# Side-chain edits in a minibinder against an adenine-specific DNA methyltransferase

The target is a site-specific, adenine-specific DNA methyltransferase, or possibly one domain of it, and the binder is a 67-residue helical minibinder.

Target sequence: MNNINKLLILFEQFAYTQNEAAALNDFLDYFLLAFRYHETAEEQKRALETLINHPKRELLSKMLIEVGELSENFNDPLGDLYETLISKGRNGQFFTPGPITDLLTALVYDSNAKQGDMVLDPACGSGRMLLSAAKRNRHQLFYGADIDPLCCKMALMNMLLHSLTGEIAHMDSLSNKFFKGYVIGTVLLNGHHHPYYKPFTDPEQSRIWLRSKENLSQEAVTDPSESMRQPSERGVQGNLFDEL

Starting design: MLDDWLDEIFKSDPDFAFIAGLIKLLKLVDKPDKSEDDDEDKEEYKKEMDKLLEMRQEVFDEIKKQE

Folding the sequences together gives this model.
């Protein structure tokens, strides 16, 4: 009940003259700019100057602090904020469409890693299921996709806050239409892990986007804990689900 | 206090050094009684800005090496 009250008050001050969805996007972009990889020192300097010269930087810094405090124990204050402000029409819940959930079950699939080293949520929302999996084992690769670009940014921020490695994709998982991705990693420097992300638009760089039959004639991804679909024959086509 | 919280995370979960530096710099910029004539505050601000830029450049250089 009162977990996000201070954050909500700060956000309402931040969003005073704005549409709330636009204000949430601006807050997320502010945070994400701090973790974005830049190719040149000039770009990095310009990004830092943008952060410190923001006209609402006092409110933004207070919001960043509050989100950091509320995110302890893999909690999702961004998802709670979003549900309060923007998406209450489904009783405050995120839903994957039922028929697509049956088709896009969360499966771990990677030829270069052991089964179970990867977590995928093809309709991740703010990333709550990824956070739940990370609470059990942070040392996995985490992949999330969502059609809502705000949800993708919230999931990306949650991954950065917990130093998770993987990818968030803004895409339509039903049609396999790819719009944008974010590769998330960490680098160890002077005894500290530094989270970062790189945006990209080429779907061939994505581990979530399903490649054509011509590129990858691989099995449909299966749940390794229950049943397996085997890529056994040339005539068996798992095109949409050959790779997660 | 946030500084104490960041110090604890920095020691035991060390992934926030850039954010801690950014928050520190923002506090210097937004001091409520800051005078534009206060050379000591301007010098401290510039010093912290340069540290933050240098830290981020070191991170990016390390990422490029691992590429």
């Amino acid at each position: 009940m009162n977990n996000i009250n201070k954050l909500l008050i700060l956000f309402e001050q931040f969003a005073y003259t704005q549409n709330e969805a636009a204000a949430l996007n601006d807050f997320l972009d502010y945070f994400l700019l701090a973790f974005r990889y830049h190719e040149t020192a000039e770009e990095q300097k310009r990004a830092l100057e943008t952060l410190i010269n923001h006209p609402k930087r006092e409110l933004l810094s207070k919001m960043l602090i509050e989100v950091g405090e509320l995110s302890e124990n893999f909690n999702d204050p961004l998802g709670d904020l979003y549900e309060t402000l923007i998406s209450k029409g489904r009783n405050g819940q995120f839903f994957t469409p039922g028929p697509i959930t049956d088709l896009l079950t969360a499966l771990v699939y990677d030829s270069n890693a052991k089964q179970g080293d990867m977590v995928l949520d093809p309709a991740c929302g703010s990333g709550r299921m990824l956070l739940s999996a990370a609470k059990r084992n942070r040392h996995q690769l985490f992949y999330g996709a969502d059609i809502d670009p705000l949800c993708c940014k919230m999931a990306l921020m949650n991954m950065l806050l917990h130093s998770l490695t993987g990818e968030i994709a803004h895409m339509d998982s039903l049609s396999n239409k790819f719009f944008k991705g974010y590769v998330i990693g960490t680098v160890l420097l002077n005894g500290h892990h530094h989270p970062y992300y790189k945006p990209f638009t080429d779907p061939e760089q994505s581990r979530i986007w399903l490649r054509s039959k011509e590129n990858l004639s691989q099995e449909a991804v299966t749940d390794p804990s229950e049943s397996m679909r085997q890529p056994s024959e040339r005539g068996v086509q798992g095109n949409l689900f050959d790779e997660l | 206090m946030l500084d104490d919280w960041l110090d604890e995370i920095f020691k035991s979960d060390p992934d926030f050094a850039f954010i801690a530096g950014l928050i520190k710099l923002l506090k210097l910029v937004d001091k409520p009684d800051k005078s534009e004539d206060d050379d000591e505050d301007k010098e401290e601000y510039k010093k912290e800005m340069d540290k933050l830029l240098e830290m981020r450049q070191e991170v990016f250089d390390e990422i490029k090496k691992q590429e």

Helix 2 of the binder lays F18, I19, L22, I23, L25 and L26 against a largely nonpolar helical surface that includes target A34, F35, L51, I52 and I65. Helix 3 runs from target I52 and L48, past Y37, to the strand residues V187, H194 and Y196. The loop before helix 2 reaches target L161, H192 and H193.

Every structure and every effect on binding described here is computed, not measured. Each variant is made from, and compared with, the best design so far, called the incumbent.

## The helical face around target L48 and I52

The variant F18->L + L52->I + L53->P is predicted to impair binding severely, and no reliable complex emerges. In the starting design, binder F18 rests on target A34, while binder L52 and L53 cover target L48. Proline lacks a backbone amide hydrogen and may disrupt helix 3, although the edits are not tested separately.

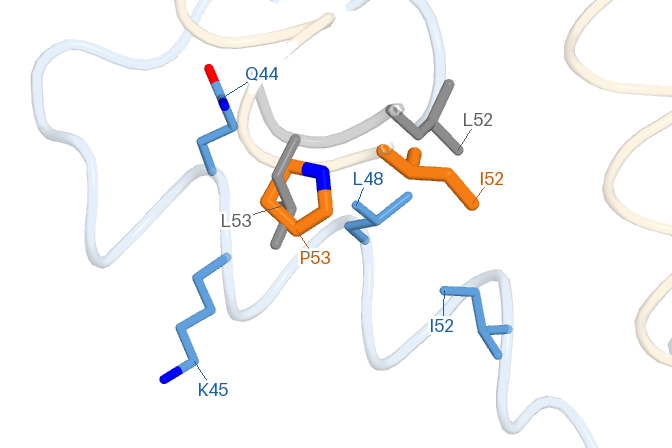
L53->P and L52->I near target Q44, K45, L48 and I52, with old side chains gray, new ones orange and target residues blue. The close-ups each come from a single predicted structure, whose polar contacts are dashed; the text counts only contacts that most of the models share.

With V29->A, predicted affinity increases, and the variant becomes the incumbent. The valine in helix 2 only grazes target I52 and R57, and the alanine makes no consistent contact, so the contacts do not explain the gain. Alanine's greater preference for helices may contribute.

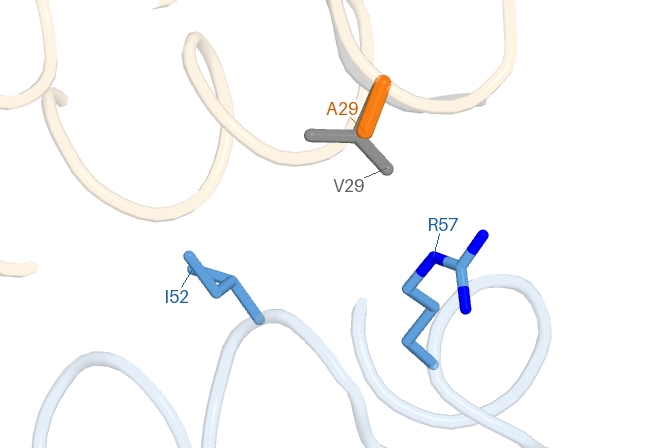
V29->A beside target I52 and R57.

Predicted binding is far weaker for L25->R + L53->A + Q57->N, which cannot be placed on the target with confidence. In the incumbent, binder L25 contacts target I52, L53 lies against target K45 and L48, and Q57 meets target A41. Adding charge at a nonpolar contact and shortening side chains on helix 3 could both be costly, but their shares are unknown.

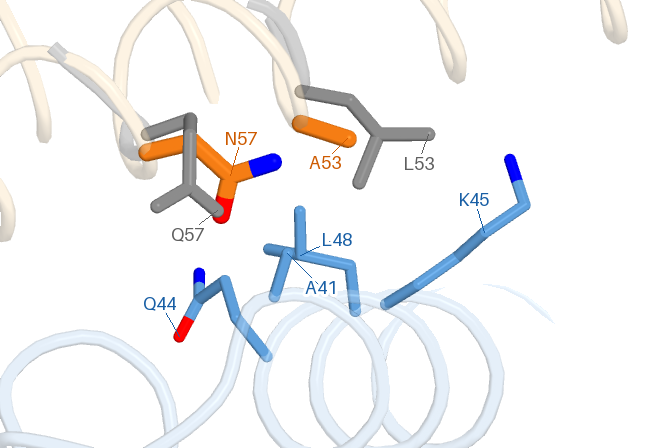
L53->A and Q57->N with target A41, Q44, K45 and L48.

L25->E is predicted to destabilize the complex. The leucine's packing against target I52 gives way to a marginal contact with target L48, and binder F18 and L22 lose their contacts with target A34 and L51. New interactions elsewhere, including a salt bridge from binder D15 to target R138, do not compensate. A carboxylate probably suits this aliphatic patch poorly.

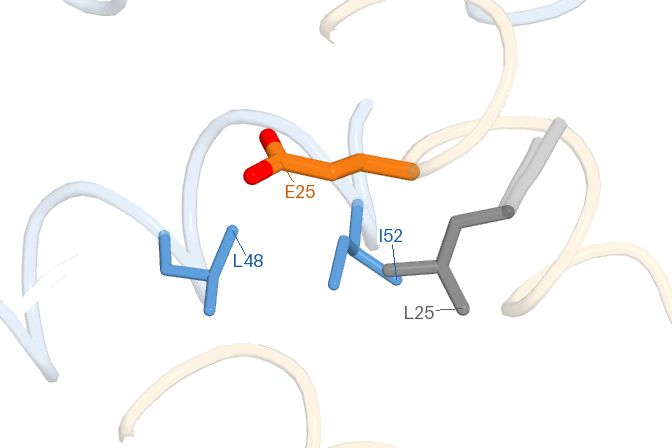
L25->E near target L48 and I52.

## Contacts along helices 2 and 3

Predicted affinity decreases with F18->I. The phenylalanine in helix 2 sits against target A34, which the isoleucine hardly reaches. Because alanine projects so little from the target, the binder probably needs a large side chain to close the gap.

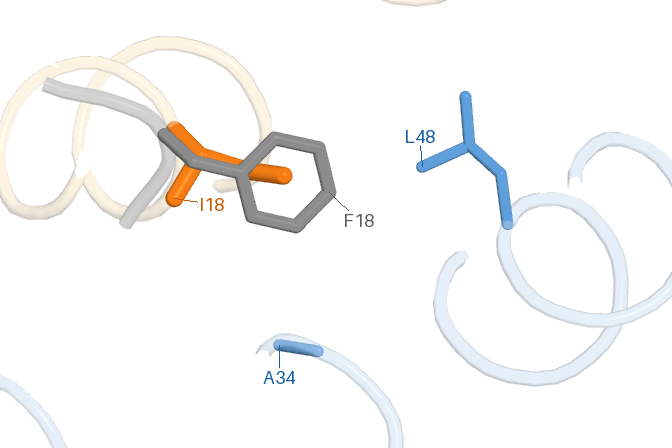
F18->I with target A34 and L48.

The combination L26->K + R56->L + Q66->N is predicted to impair binding greatly and yields no dependable binding geometry. In the incumbent, binder L26 nestles against target I52 and R57, R56 hydrogen bonds to the backbone of target A34, and Q66 just brushes target V187. Lysine near a target arginine could be repelled, and leucine's side chain cannot hydrogen bond, but neither cause is isolated.

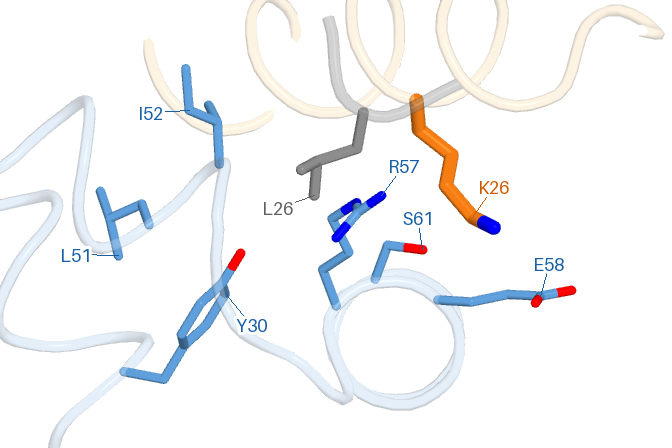
L26->K, laid onto the earlier design's pose, with target Y30, L51, I52, R57, E58 and S61.

I19->Y is predicted to stabilize the complex substantially and is carried forward. Where the isoleucine in helix 2 reaches only target F35, the tyrosine fits among target F31, F35, L64, G68 and L161 and hydrogen bonds to the backbone of L64 and G68. The likely explanation is that its ring fills a nonpolar pocket while its hydroxyl finds polar partners there. Neighboring binder F18 and L22 also gain packing, although binder L52 and R56 each give up an interaction.

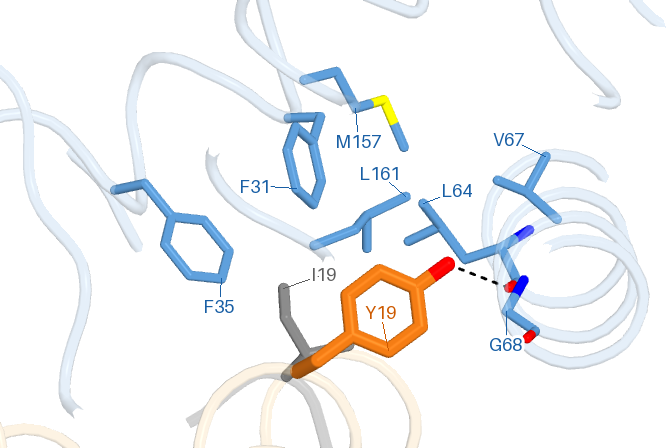
I19->Y among target F31, F35, L64, V67, G68, M157 and L161.

Y45->F leaves predicted binding essentially unchanged, and the incumbent stays. Both rings lie against target I52 from helix 3, which suggests that the hydroxyl adds little at this position.

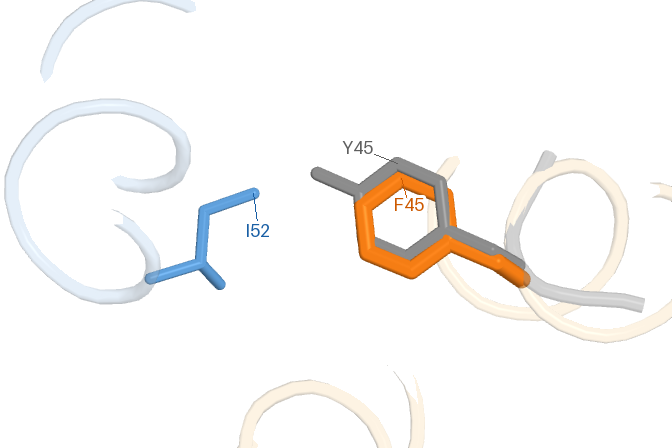
Y45->F beside target I52.

K27->Q has no appreciable effect on predicted affinity and is not adopted. The lysine in helix 2 skims target S61, and the glutamine skims target S61 and I65. Such light contact is consistent with a peripheral position where the positive charge is dispensable.

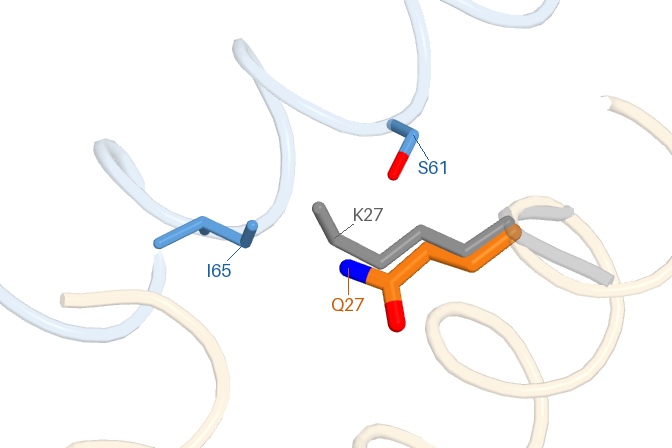
K27->Q near target S61 and I65.

## The binder's loop and the target's strands

For D15->E, predicted binding is about the same, so the aspartate remains. This loop residue hydrogen bonds to both the side chain and the backbone of target H193. Glutamate retains the backbone bond, loses the other, and adds a salt bridge to target R138 and packing against target H192. The exchanged interactions appear to balance.

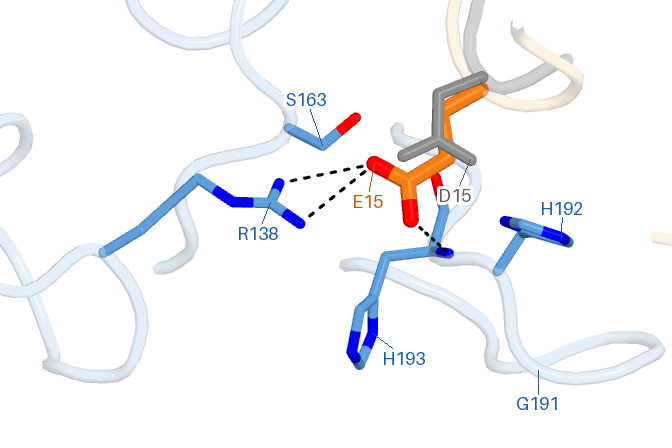
D15->E with target R138, S163, G191, H192 and H193.

Predicted affinity decreases sharply with D15->E + I23->F + E62->F. Here binder E15 hydrogen bonds to target S163, F23 contacts target S61 and L64 instead of L64 and I65, and F62 keeps target V187 but loses L189. Binder Y19 also loses its hydrogen bonds to the target backbone. Since D15->E is neutral alone, the phenylalanines are the likelier cause, perhaps because a ring at binder position 23 disturbs Y19 one turn away.

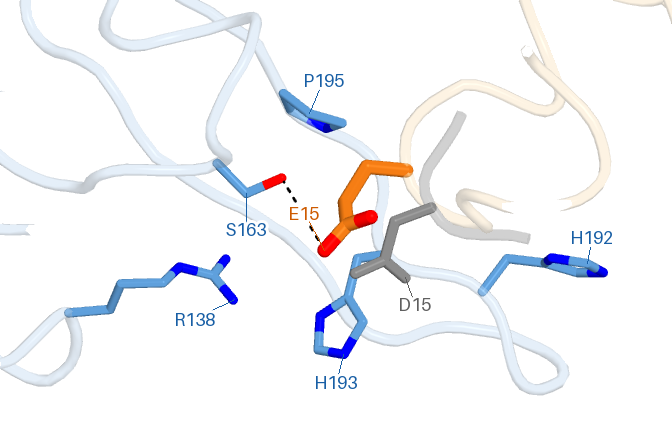
D15->E, in the combined variant, with target R138, S163, H192, H193 and P195.

F16->Y is predicted neither to improve nor to impair binding, and it is not retained. The loop phenylalanine rests on target L161, whereas tyrosine makes only glancing contact with target L161 and H162. Either that packing matters little, or a new hydrogen bond from binder W5 to target E72 offsets its loss.

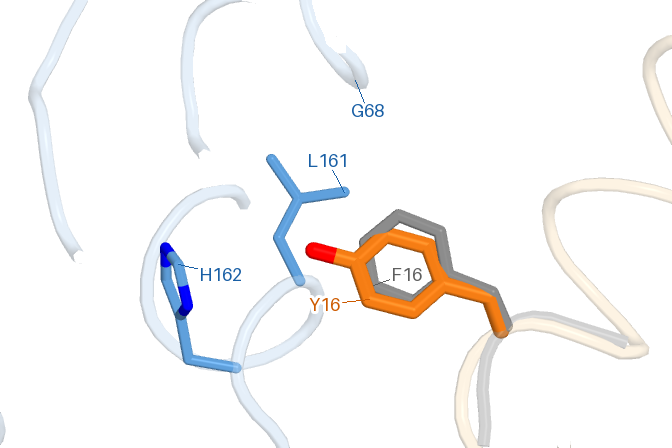
F16->Y near target G68, L161 and H162.

The charge reversal E67->K preserves predicted affinity and leaves the incumbent in place. The binder's terminal glutamate forms a salt bridge with target K198, while the lysine has no stable partner. An ion pair at a chain end is probably mobile and well hydrated, which would limit its value.

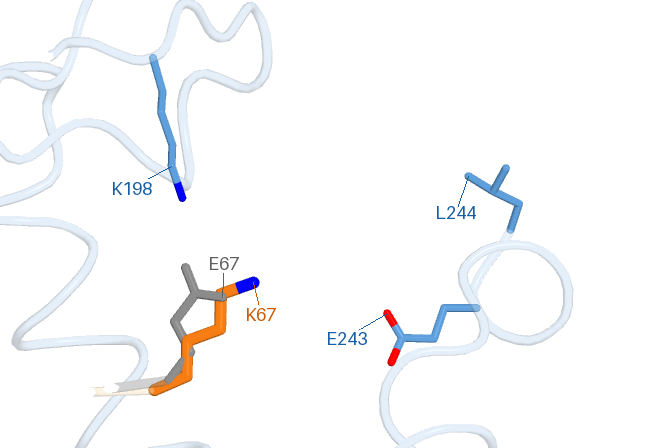
E67->K with target K198, E243 and L244.

## Helix 3 and the rest of the binding face

M49->A is predicted to destabilize the complex markedly. Methionine reaches from helix 3 to target L48, which alanine scarcely touches. Binder L52 moves into contact with target L48, but the distant binder D15 loses its hold on target H193. The long nonpolar side chain may therefore help seat the whole binder as well as cover the leucine.

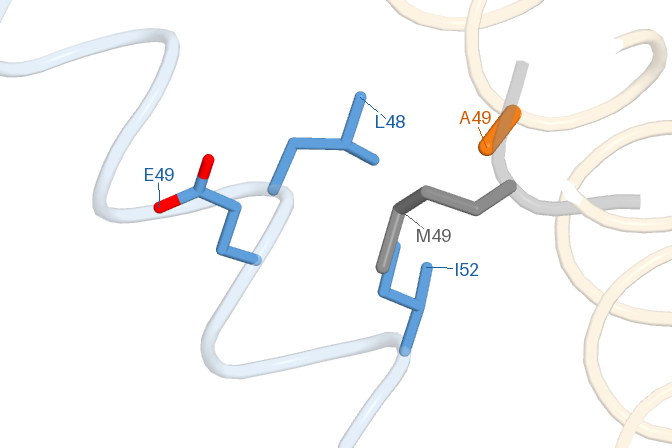
M49->A beside target L48, E49 and I52.

D4->E + F16->K + F60->I is predicted to improve binding and becomes the incumbent. Binder position 4, in helix 1, has no persistent target contact with either residue, and K16 only grazes target L161. On helix 3, I60 keeps the contact with target Y37 but gives up those with target H38 and Q44. Binder W5 gains a hydrogen bond to target E72, while binder R56 loses interactions with target F35 and R36. These contacts do not readily explain the gain, and no single edit can be credited.

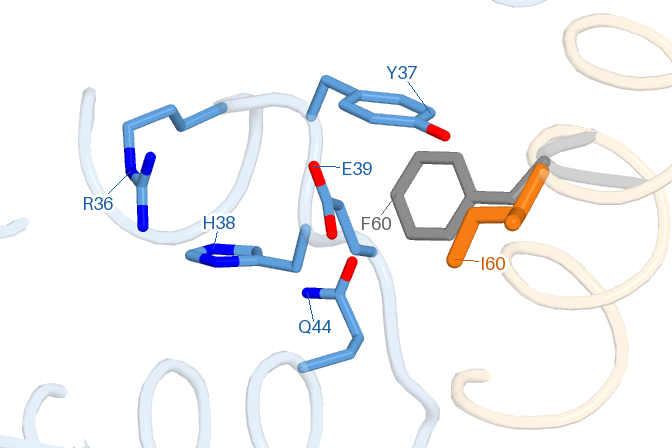
F60->I with target R36, Y37, H38, E39 and Q44.

With L22->K, predicted binding is much weaker, and no credible arrangement of the complex is found. The leucine in helix 2 lies among target A34, F35 and L51. A lysine there would probably bury a charge among nonpolar side chains.

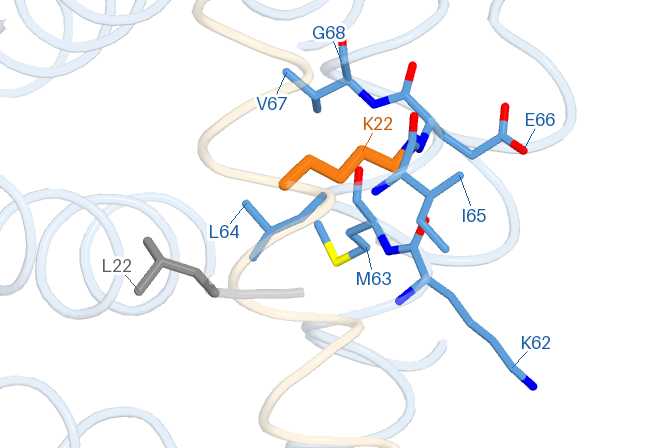
L22->K, laid onto the earlier design's pose, with target K62, M63, L64, I65, E66, V67 and G68.

Predicted affinity decreases for D33->E + Y45->F + M55->F. Binder loop position 33 has no regular target contact before or after, F45 still meets target I52, and F55 meets target H194 as the methionine does. Binder K16 even gains a hydrogen bond to the backbone of target L161, so the contacts leave the loss unexplained. Y45->F is neutral on an earlier incumbent, which points tentatively to the other edits.

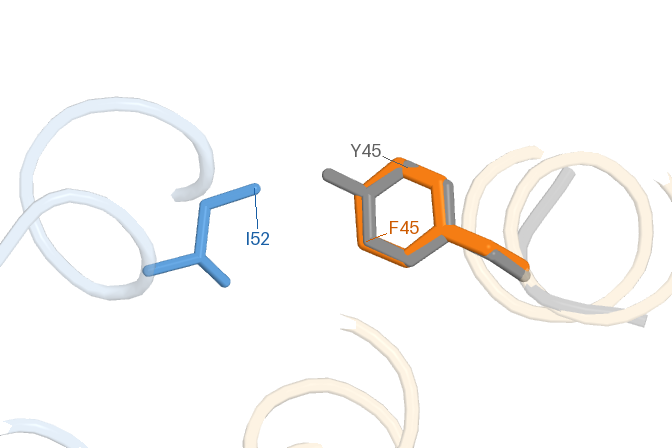
Y45->F, in the combined variant, beside target I52.

## The resulting design and the target's preferences

The best design overall carries V29->A, I19->Y and D4->E + F16->K + F60->I. Its predicted binding is far stronger than that of the starting design, and its interface is modelled with confidence.

Final design: MLDEWLDEIFKSDPDKAFYAGLIKLLKLADKPDKSEDDDEDKEEYKKEMDKLLEMRQEVIDEIKKQE

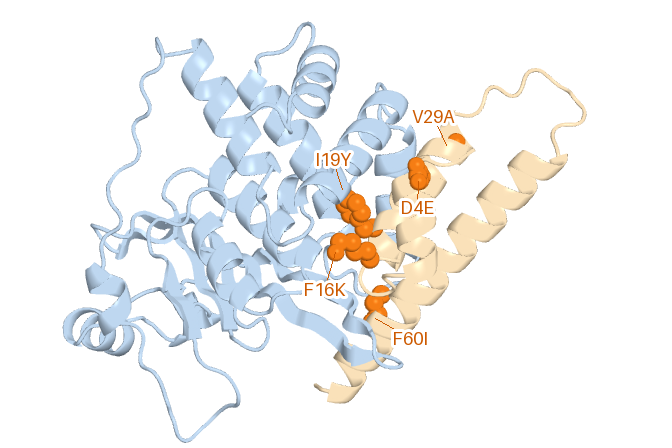
The whole final complex, with the target pale blue, the binder pale orange and side chains that differ from the start as orange spheres.

The predictions favor a nonpolar binding face centered on helix 2. Tyrosine at binder position 19 fills the pocket bounded by target F31, F35, L64, G68 and L161 and bonds to its backbone. Around it, they favor phenylalanine over isoleucine at binder position 18, leucine at 22 and 25, and alanine over valine at 29. On helix 3, a long nonpolar side chain such as binder M49 is preferred over target L48. Binder I23, L26, L53 and R56 also line the interface and seem worth keeping, though they are changed only in combinations.

The predictions are more permissive elsewhere, accepting either acidic residue at binder position 15, tyrosine or phenylalanine at 45, and alternatives at 16, 27, 60 and 67. They disfavor charge at binder positions 22 and 25, smaller side chains at 18 and 49 and, less certainly, proline within helix 3 or added bulk beside Y19.